# Fitting an antibody to a charged helical surface of Uup

How does an antibody grip a helical surface covered in charged side chains? Water already solvates these groups well, so each one that is buried needs a suitable partner. The target here, an ABC transporter Uup C-terminal domain-containing protein, mixes many acidic residues with a few basic and hydrophobic ones.

Target sequence: MNKDRRKMIQDIRDQLIDLQTEIEDIKDEEQEAYDNLPESLQDGEKGEKMTDAVDNLDSAYSSLEDAIGYLDEAIQ

Starting antibody Fv: VH: QVQLQESGPGLVAPSQSLSITCTVSGFSLTSYAVNWVRQPPGKGLEWLGMILQLGSTKYNSALKSRLSISKDNSKSQVFLKMNSLHTDDTARYYCARIQHSSLDYWGQGTTVTVSS VL: DIVLTQSPASLSASVGETVTITCRASGNAGDYLAWYQQKQGKSPQLLVYYADNLEDGVPSRFSGSGSGTQYSLKINSLQPDDFGSYYCQHYDKYVTFGGGTKLEIK

Predicted complex (target, then binder):
């Protein structure tokens, strides 16, 4: 890995970390909105869609963590 | 041509709130995150927090309960608010742009004195 | 959070000497380590980013090195304009600064 490609990978990794934080905040906002629903809505179609969204955002967060780890390994 | 400039109140009484504005030029707040850093007289640098391109914020965990960072992209302004001031909050306050995991451009800073 | 420990805390040196300032990280910093110079009464200025990349406009007598938990800033052939304070900084998800090193001309 030459110095220029190493620097490009480090720059990409930094952007992914920032985007990962923004995804986590969206997940937390959706979770808070779900928590503020009445129980009857939490148990209905709206609540199911909200918990599905939170689960998928959590998975996206985890996939970004893995990608960041692979980039760190690539520049070692 | 990248510039950042802080504007703050100068002198503030304890228990009051601090508001500082960072005005930026030469770059877009949608393209770069901006950080707040302070330096008490004769002491080192202390990171306060940052606001990211899409508006997410991160804070120094020791100060998080007292801090709020926001921005207005159309006005090219970033805002720092700190509540419940103590005399220990006397410092020079800087805003700085982040790139390459580092703060490549800094404002000149604004001095805030917390005194009764 | 990673804690950065700089050494020495202060140092006196003569014009023309070579000095090295160190920064130890409490965990692997992954080469996400920057160095800043701050002259008396001025804002900090970036010298080095990603451990060993020299910022544009910084004299080549400054260099960064290190990996993992140990990093260094080297200043060859000290000039009168080089005295001031030096800080290391790490960013992964949060920003952390070292305690600083004050460089005085003997």
């Amino acid at each position: 890995m030459n110095k220029d490609r190493r620097k490009m990978i480090q720059d990409i990794r930094d952007q992914l970390i920032d985007l990962q934080t923004e995804i986590e905040d969206i997940k937390d906002e959706e979770q808070e909105a779900y928590d503020n629903l009445p129980e009857s809505l939490q148990d209905g179609e709206k609540g199911e869609k909200m918990t599905d969204a939170v689960d998928n955002l959590d998975s996206a967060y985890s996939s970004l963590e893995d990608a960041i780890g692979y980039l760190d390994e690539a520049i070692q | 041509q990248v510039q950042l400039q802080e504007s703050g109140p100068g002198l503030v009484a304890p228990s009051q709130s601090l508001s500082i504005t960072c005005t930026v030029s030469g770059f877009s707040l949608t393209s770069y995150a901006v950080n707040w850093v302070r330096q008490p007289p004769g002491k080192g640098l202390e990171w306060l927090g940052m606001i990211l391109q899409l508006g997410s914020t991160k804070y120094n965990s020791a100060l998080k309960s007292r801090l709020s960072i926001s921005k207005d992209n159309s006005k090219s302004q970033v805002f720092l608010k700190m509540n419940s001031l103590h005399t220990d909050d006397t410092a020079r306050y800087y805003c700085a742009r982040i790139q390459h995991s580092s703060l490549d451009y800094w404002g000149q800073g604004t001095t805030v004195t917390v005194s009764s | 959070d990673i804690v950065l420990t700089q050494s020495p805390a202060s140092l006196s040196a003569s014009v023309g000497e070579t000095v090295t300032i160190t920064c130890r990280a409490s965990g692997n910093a992954g080469d996400y380590l920057a160095w800043y110079q701050q002259k008396q009464g001025k804002s900090p200025q970036l010298l080095v980013y990603y451990a060993d990349n020299l910022e544009d406009g910084v004299p080549s007598r400054f260099s960064g090195s290190g990996s993992g938990t140990q990093y260094s800033l080297k200043i060859n052939s000290l000039q009168p304009d080089d005295f001031g304070s030096y800080y290391c900084q790490h960013y992964d998800k949060y920003v952390t600064f070292g305690g600083g090193t004050k460089l005085e001309i003997k």

All structures and binding effects described here are computed, not measured in a laboratory. Binder residues carry H: or L: for the heavy or light chain, target residues have no prefix, and numbering is sequential along each chain. Each round alters the template, the best design so far, which is replaced only when a variant improves on it.

## The light chain near K7

Problem: Framework residue L:Y49 rests against K7. Would L:Y49→R hurt the binder's grip?

Solution: Yes, it is predicted to weaken binding. No reliable pose emerges, but trading a ring for a positive charge beside lysine plausibly costs packing and adds repulsion.

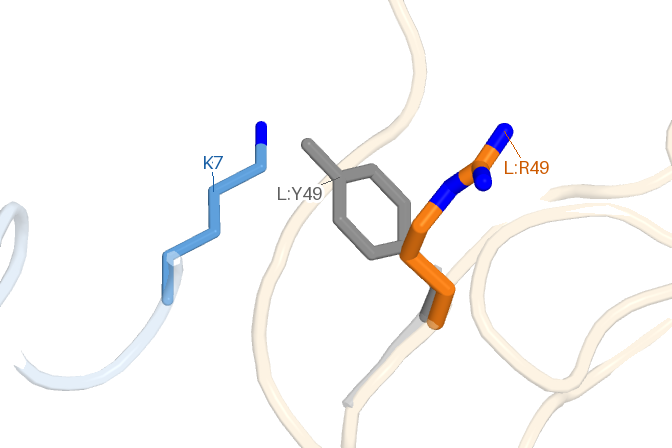
L:Y49→R beside K7, with the old side chain gray, the new one orange and target residues blue. Throughout, dashed lines are the polar contacts of just the one model drawn; some don't hold up in repeat predictions, and the text doesn't count them.

Problem: L:Y50 lies against K7 and Q10 and hydrogen-bonds to D11 and D14. How does L:Y50→L alter the interaction?

Solution: The predicted interaction is greatly diminished, and the binder's placement becomes uncertain. Leucine has neither ring nor hydroxyl, so it probably cannot replace tyrosine's combined packing and bonding.

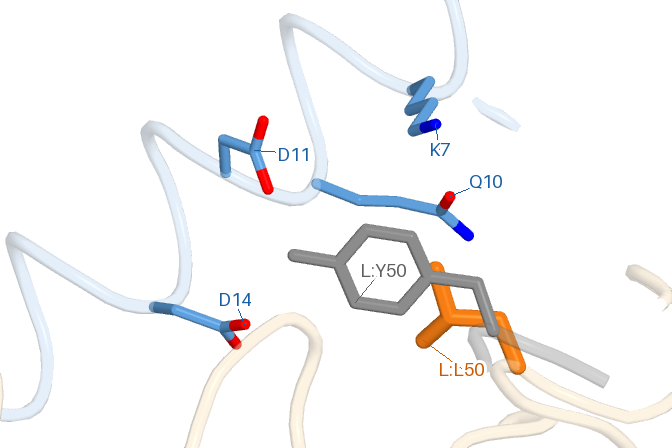
L:Y50→L with K7, Q10, D11 and D14.

## Heavy-chain serines along the acidic stretch

Problem: H:S101 hydrogen-bonds to D14 through both backbone and side chain. Is binding impaired by H:S101→K?

Solution: Yes, predicted binding is impaired. The geometry is unresolved, but lysine may be too long for this close contact despite its complementary charge.

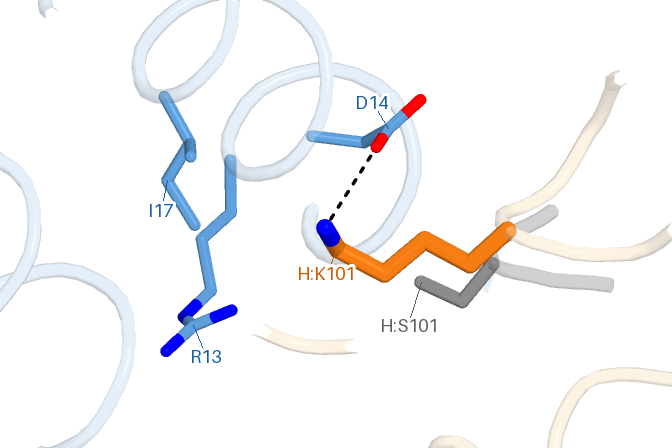
H:S101→K with R13, D14 and I17.

Problem: H:S56 touches E22 and D25 and hydrogen-bonds to the latter. After H:S56→D, does the binder bind more or less avidly?

Solution: Less avidly, the prediction suggests. There is no dependable structure, though repulsion from the two target carboxylates is a likely cause.

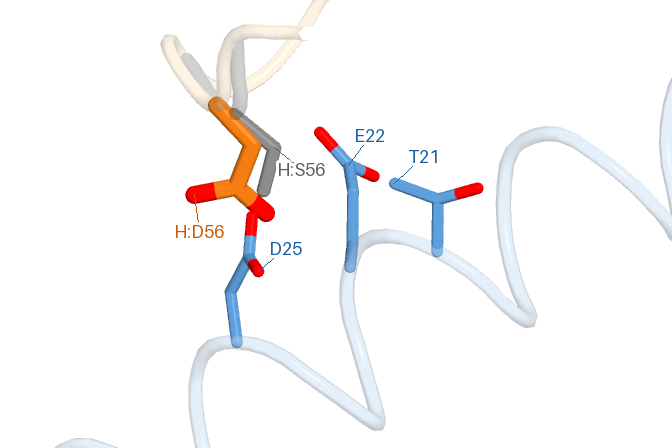
H:S56→D with T21, E22 and D25.

Problem: H:S56 meets E22 and D25, while L:Y49 meets K7. Would H:S56→N/L:Y49→E bind less well than the template?

Solution: Yes, it is expected to bind far less well. Losing the tyrosine ring may again matter, but the complex cannot be placed with confidence and the two effects cannot be separated.

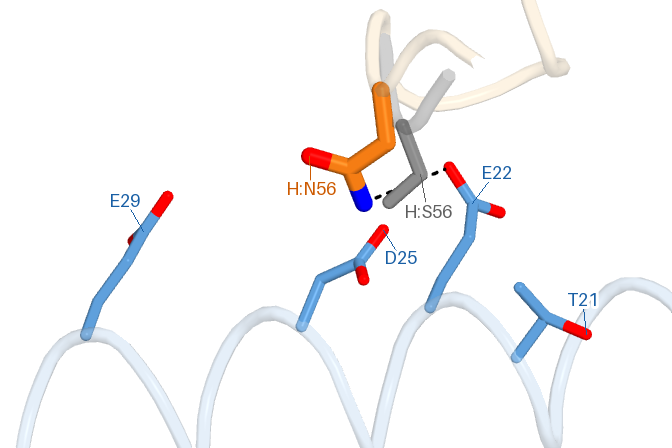
H:S56→N with T21, E22, D25 and E29.

## CDR-L3, CDR-H2 and their neighbours

Problem: L:D92 forms a salt bridge with R13. Is it true that L:D92→Y would impair recognition?

Solution: Not true; predicted recognition improves, and this becomes the template. L:Y92 lies against I17, suggesting that covering this hydrophobic residue is worth more than the salt bridge. Elsewhere, H:K58 trades its hydrogen bond to T21 for a salt bridge with E24.

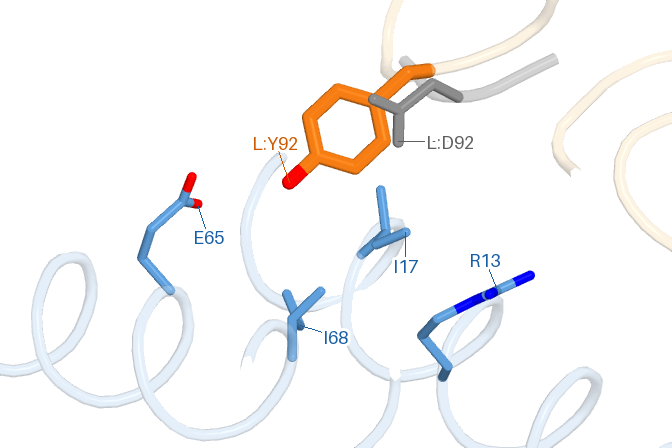
L:D92→Y with R13, I17, E65 and I68.

Problem: H:L52 touches T21 and E22, H:L54 holds E22 by packing and a backbone hydrogen bond, and L:D31 bonds to Q10 and R13. Would H:L52→Y/H:L54→I/L:D31→S hurt the grip?

Solution: Yes, computed binding weakens, with no trustworthy pose. Reshaping the leucines may spoil the fit around E22, or the lost L:D31 charge may matter.

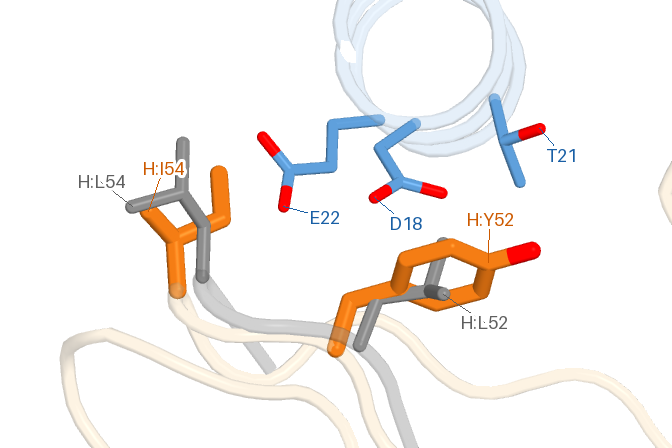
H:L52→Y/H:L54→I with D18, T21 and E22.

Problem: H:S56 hydrogen-bonds to E22 and D25, H:K58 touches T21 and pairs with E24, and L:D31 engages Q10 and R13. How does H:S56→A/H:K58→R/L:D31→Q alter the interaction?

Solution: The modelled interaction is enhanced, and all three substitutions are kept. H:R58 bridges both E24 and D25, H:A56 nestles against T21, E22 and D25, and L:Q31 only grazes the target. The H:T57 backbone also gains a bond to D25. Arginine's broad charged group may suit the paired acids, though no substitution can be credited alone.

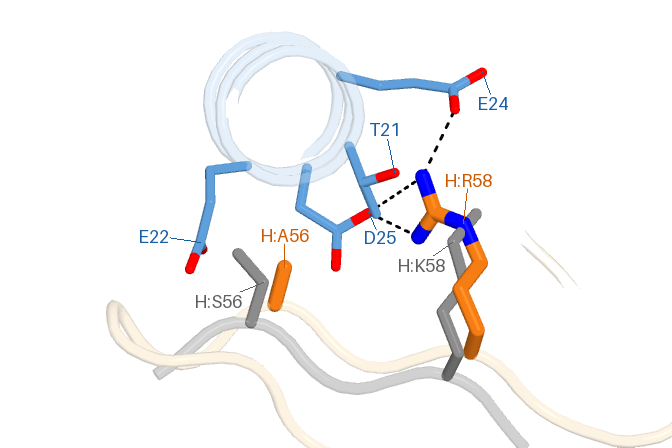
H:S56→A/H:K58→R with T21, E22, E24 and D25.

Problem: L:Y91 touches I17 and hydrogen-bonds to D18. Is binding impaired by L:Y91→K?

Solution: Not at all; predicted binding is enhanced, and the lysine joins the template. It forms a salt bridge with D18, probably a better match for this acidic stretch than a neutral hydroxyl.

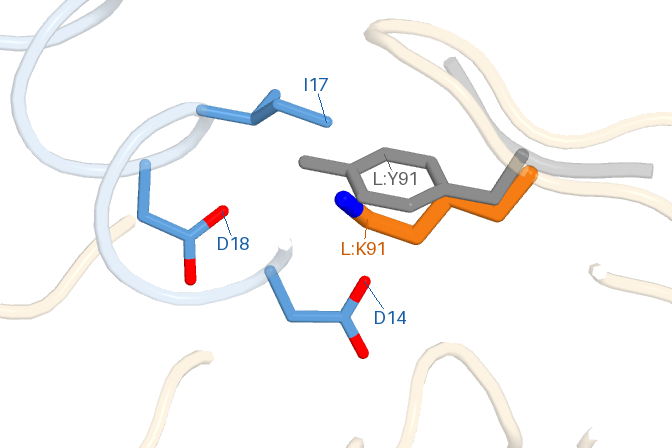
L:Y91→K with D14, I17 and D18.

## The flanks of the site

Problem: L:G30 just brushes Q10. After L:G30→M, does the binder bind more or less avidly?

Solution: Apparently neither; computed binding looks unchanged, so glycine stays. Methionine reaches D72, but a nonpolar chain probably gains little against a carboxylate.

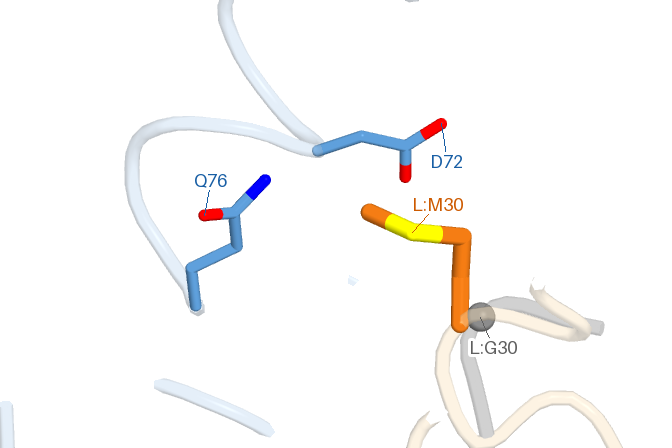
L:G30→M with D72 and Q76.

Problem: H:L52 covers D18, T21 and E22, and H:L54 also holds E22. Would H:L52→N/H:L54→R bind less well than the template?

Solution: Yes, less well by prediction. H:N52 hydrogen-bonds to E22, while H:R54 pairs with it and touches L19. However, H:Q53 and H:A56 lose their backbone bonds to E22, suggesting that the loop's fit matters more than added polar partners.

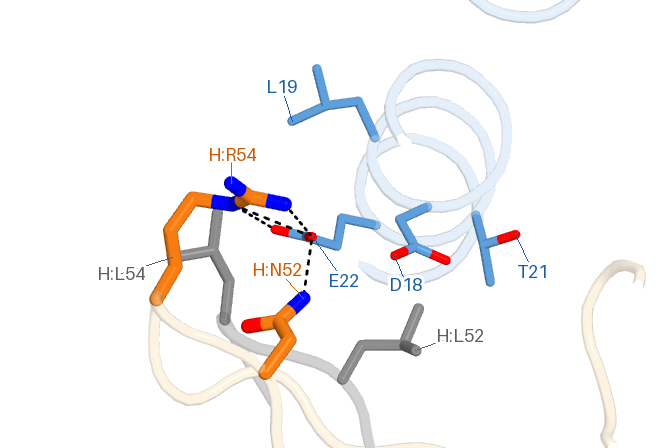
H:L52→N/H:L54→R with D18, L19, T21 and E22.

Problem: L:Y32 leans on Q10 and R13 and hydrogen-bonds to D72. Is it true that L:Y32→E would impair recognition?

Solution: Not true; modelled recognition stays steady, and the template stands. Glutamate forms a salt bridge with R13 but sits near D14, so attraction and repulsion may cancel.

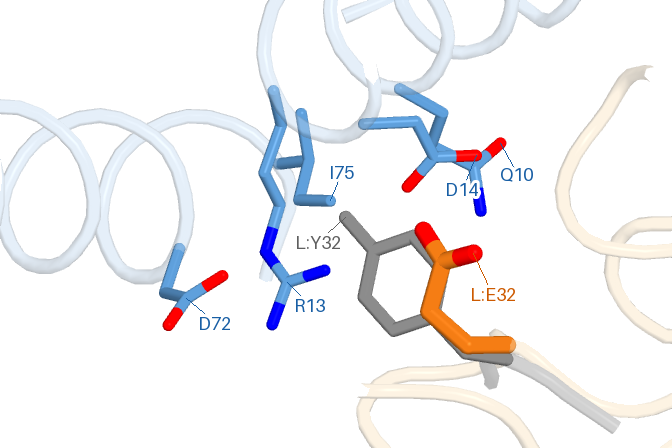
L:Y32→E with Q10, R13, D14, D72 and I75.

## CDR-H3 at D11

Problem: H:H100 hydrogen-bonds to D11, L:N53 skims K3 and K7, and L:Y92 covers R13 and I17. Would H:H100→R/L:N53→Q/L:Y92→D hurt the grip?

Solution: Yes, predicted binding weakens sharply, leaving no clear pose. Reversing the earlier favorable substitution at L:92 probably contributes, but the other two may also do harm.

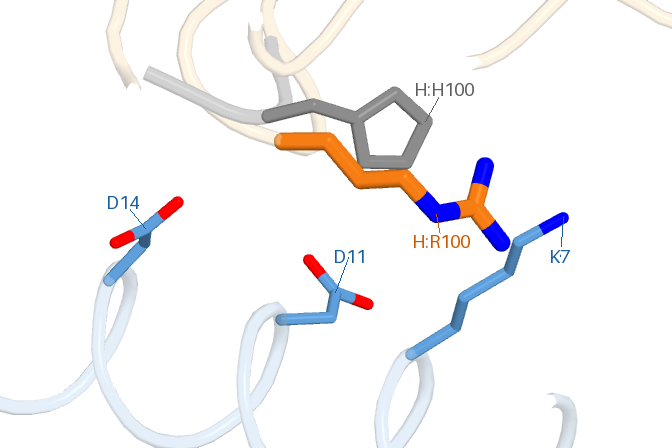
H:H100→R with K7, D11 and D14.

Problem: H:H100 still bonds to D11 in the template. How does H:H100→K alter the interaction?

Solution: It leaves the computed interaction essentially unaltered, so histidine stays. Lysine makes a salt bridge with D11 while L:Y50 loses its contacts there, possibly an even trade.

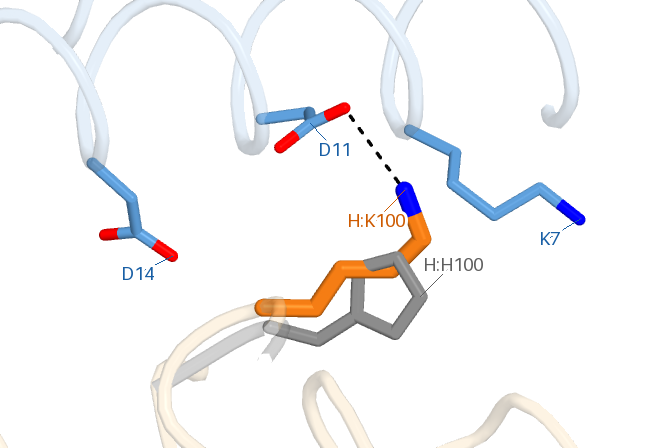
H:H100→K with K7, D11 and D14.

## CDR-L1 at R13

Problem: H:Q53 bonds to E22 through its backbone, and L:Y32 contacts Q10, R13 and D72. Is binding impaired by H:Q53→K/L:Y32→P?

Solution: No, it is predicted to be enhanced, and both substitutions enter the template. H:K53 keeps the backbone bond and L:P32 rests on R13. These contacts do not explain the gain; extra positive charge near the acids or a stiffer loop might.

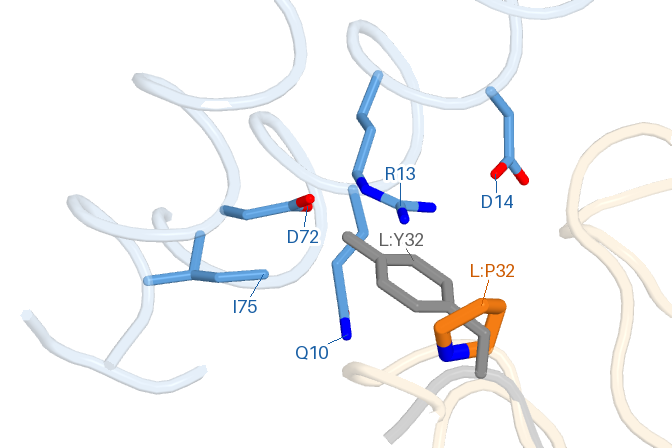
L:Y32→P with Q10, R13, D14, D72 and I75.

Problem: L:A29 has no lasting target contact, and L:P32 touches R13. After L:A29→I/L:P32→E, does the binder bind more or less avidly?

Solution: Apparently neither; predicted binding is about the same, and neither substitution is kept. L:I29 finds no stable partner, while L:E32 again pairs with R13 close to D14, which may offset the benefit.

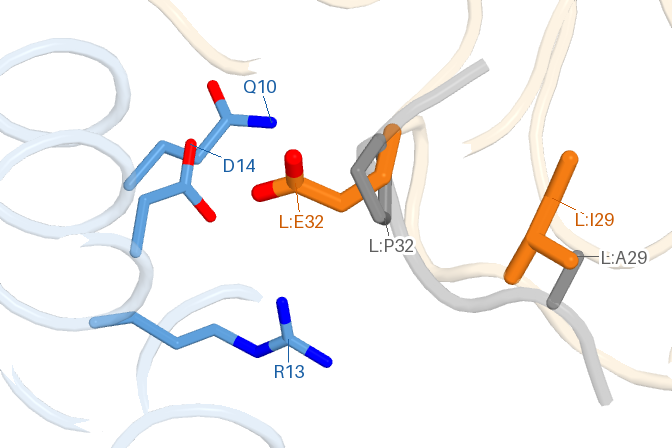
L:A29→I/L:P32→E with Q10, R13 and D14.

## The whole interface

The best design carries H:Q53→K/H:S56→A/H:K58→R/L:D31→Q/L:Y32→P/L:Y91→K/L:D92→Y. It is predicted to bind far better than the start, with a confidently modelled interface.

Final design: VH: QVQLQESGPGLVAPSQSLSITCTVSGFSLTSYAVNWVRQPPGKGLEWLGMILKLGATRYNSALKSRLSISKDNSKSQVFLKMNSLHTDDTARYYCARIQHSSLDYWGQGTTVTVSS VL: DIVLTQSPASLSASVGETVTITCRASGNAGQPLAWYQQKQGKSPQLLVYYADNLEDGVPSRFSGSGSGTQYSLKINSLQPDDFGSYYCQHKYKYVTFGGGTKLEIK

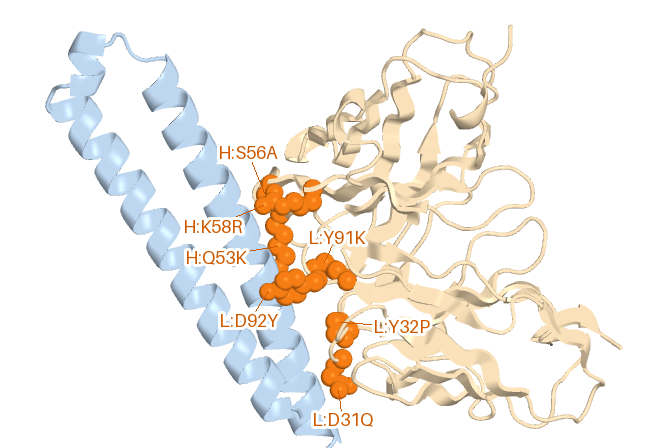
The final complex, with the target pale blue, the binder pale orange and the substituted side chains as orange spheres.

The predictions favor lysine at L:91 to pair with D18 and tyrosine at L:92 to cover I17. They also favor keeping L:Y49 against K7, L:Y50 bonded to D11 and D14, and the small H:S101 at D14. Around E22, E24 and D25, the preferred loop retains its backbone hydrogen bonds and the leucines H:L52 and H:L54. It also carries the small H:A56 and the basic H:K53 and H:R58, although these are supported only in combinations. L:30, L:32 and H:100 tolerate some variation.

The predictions argue against an acid at H:56 and against adding positive charge indiscriminately. Even on this acidic target, a new salt bridge appears to help mainly when the neighbouring packing and hydrogen bonds survive.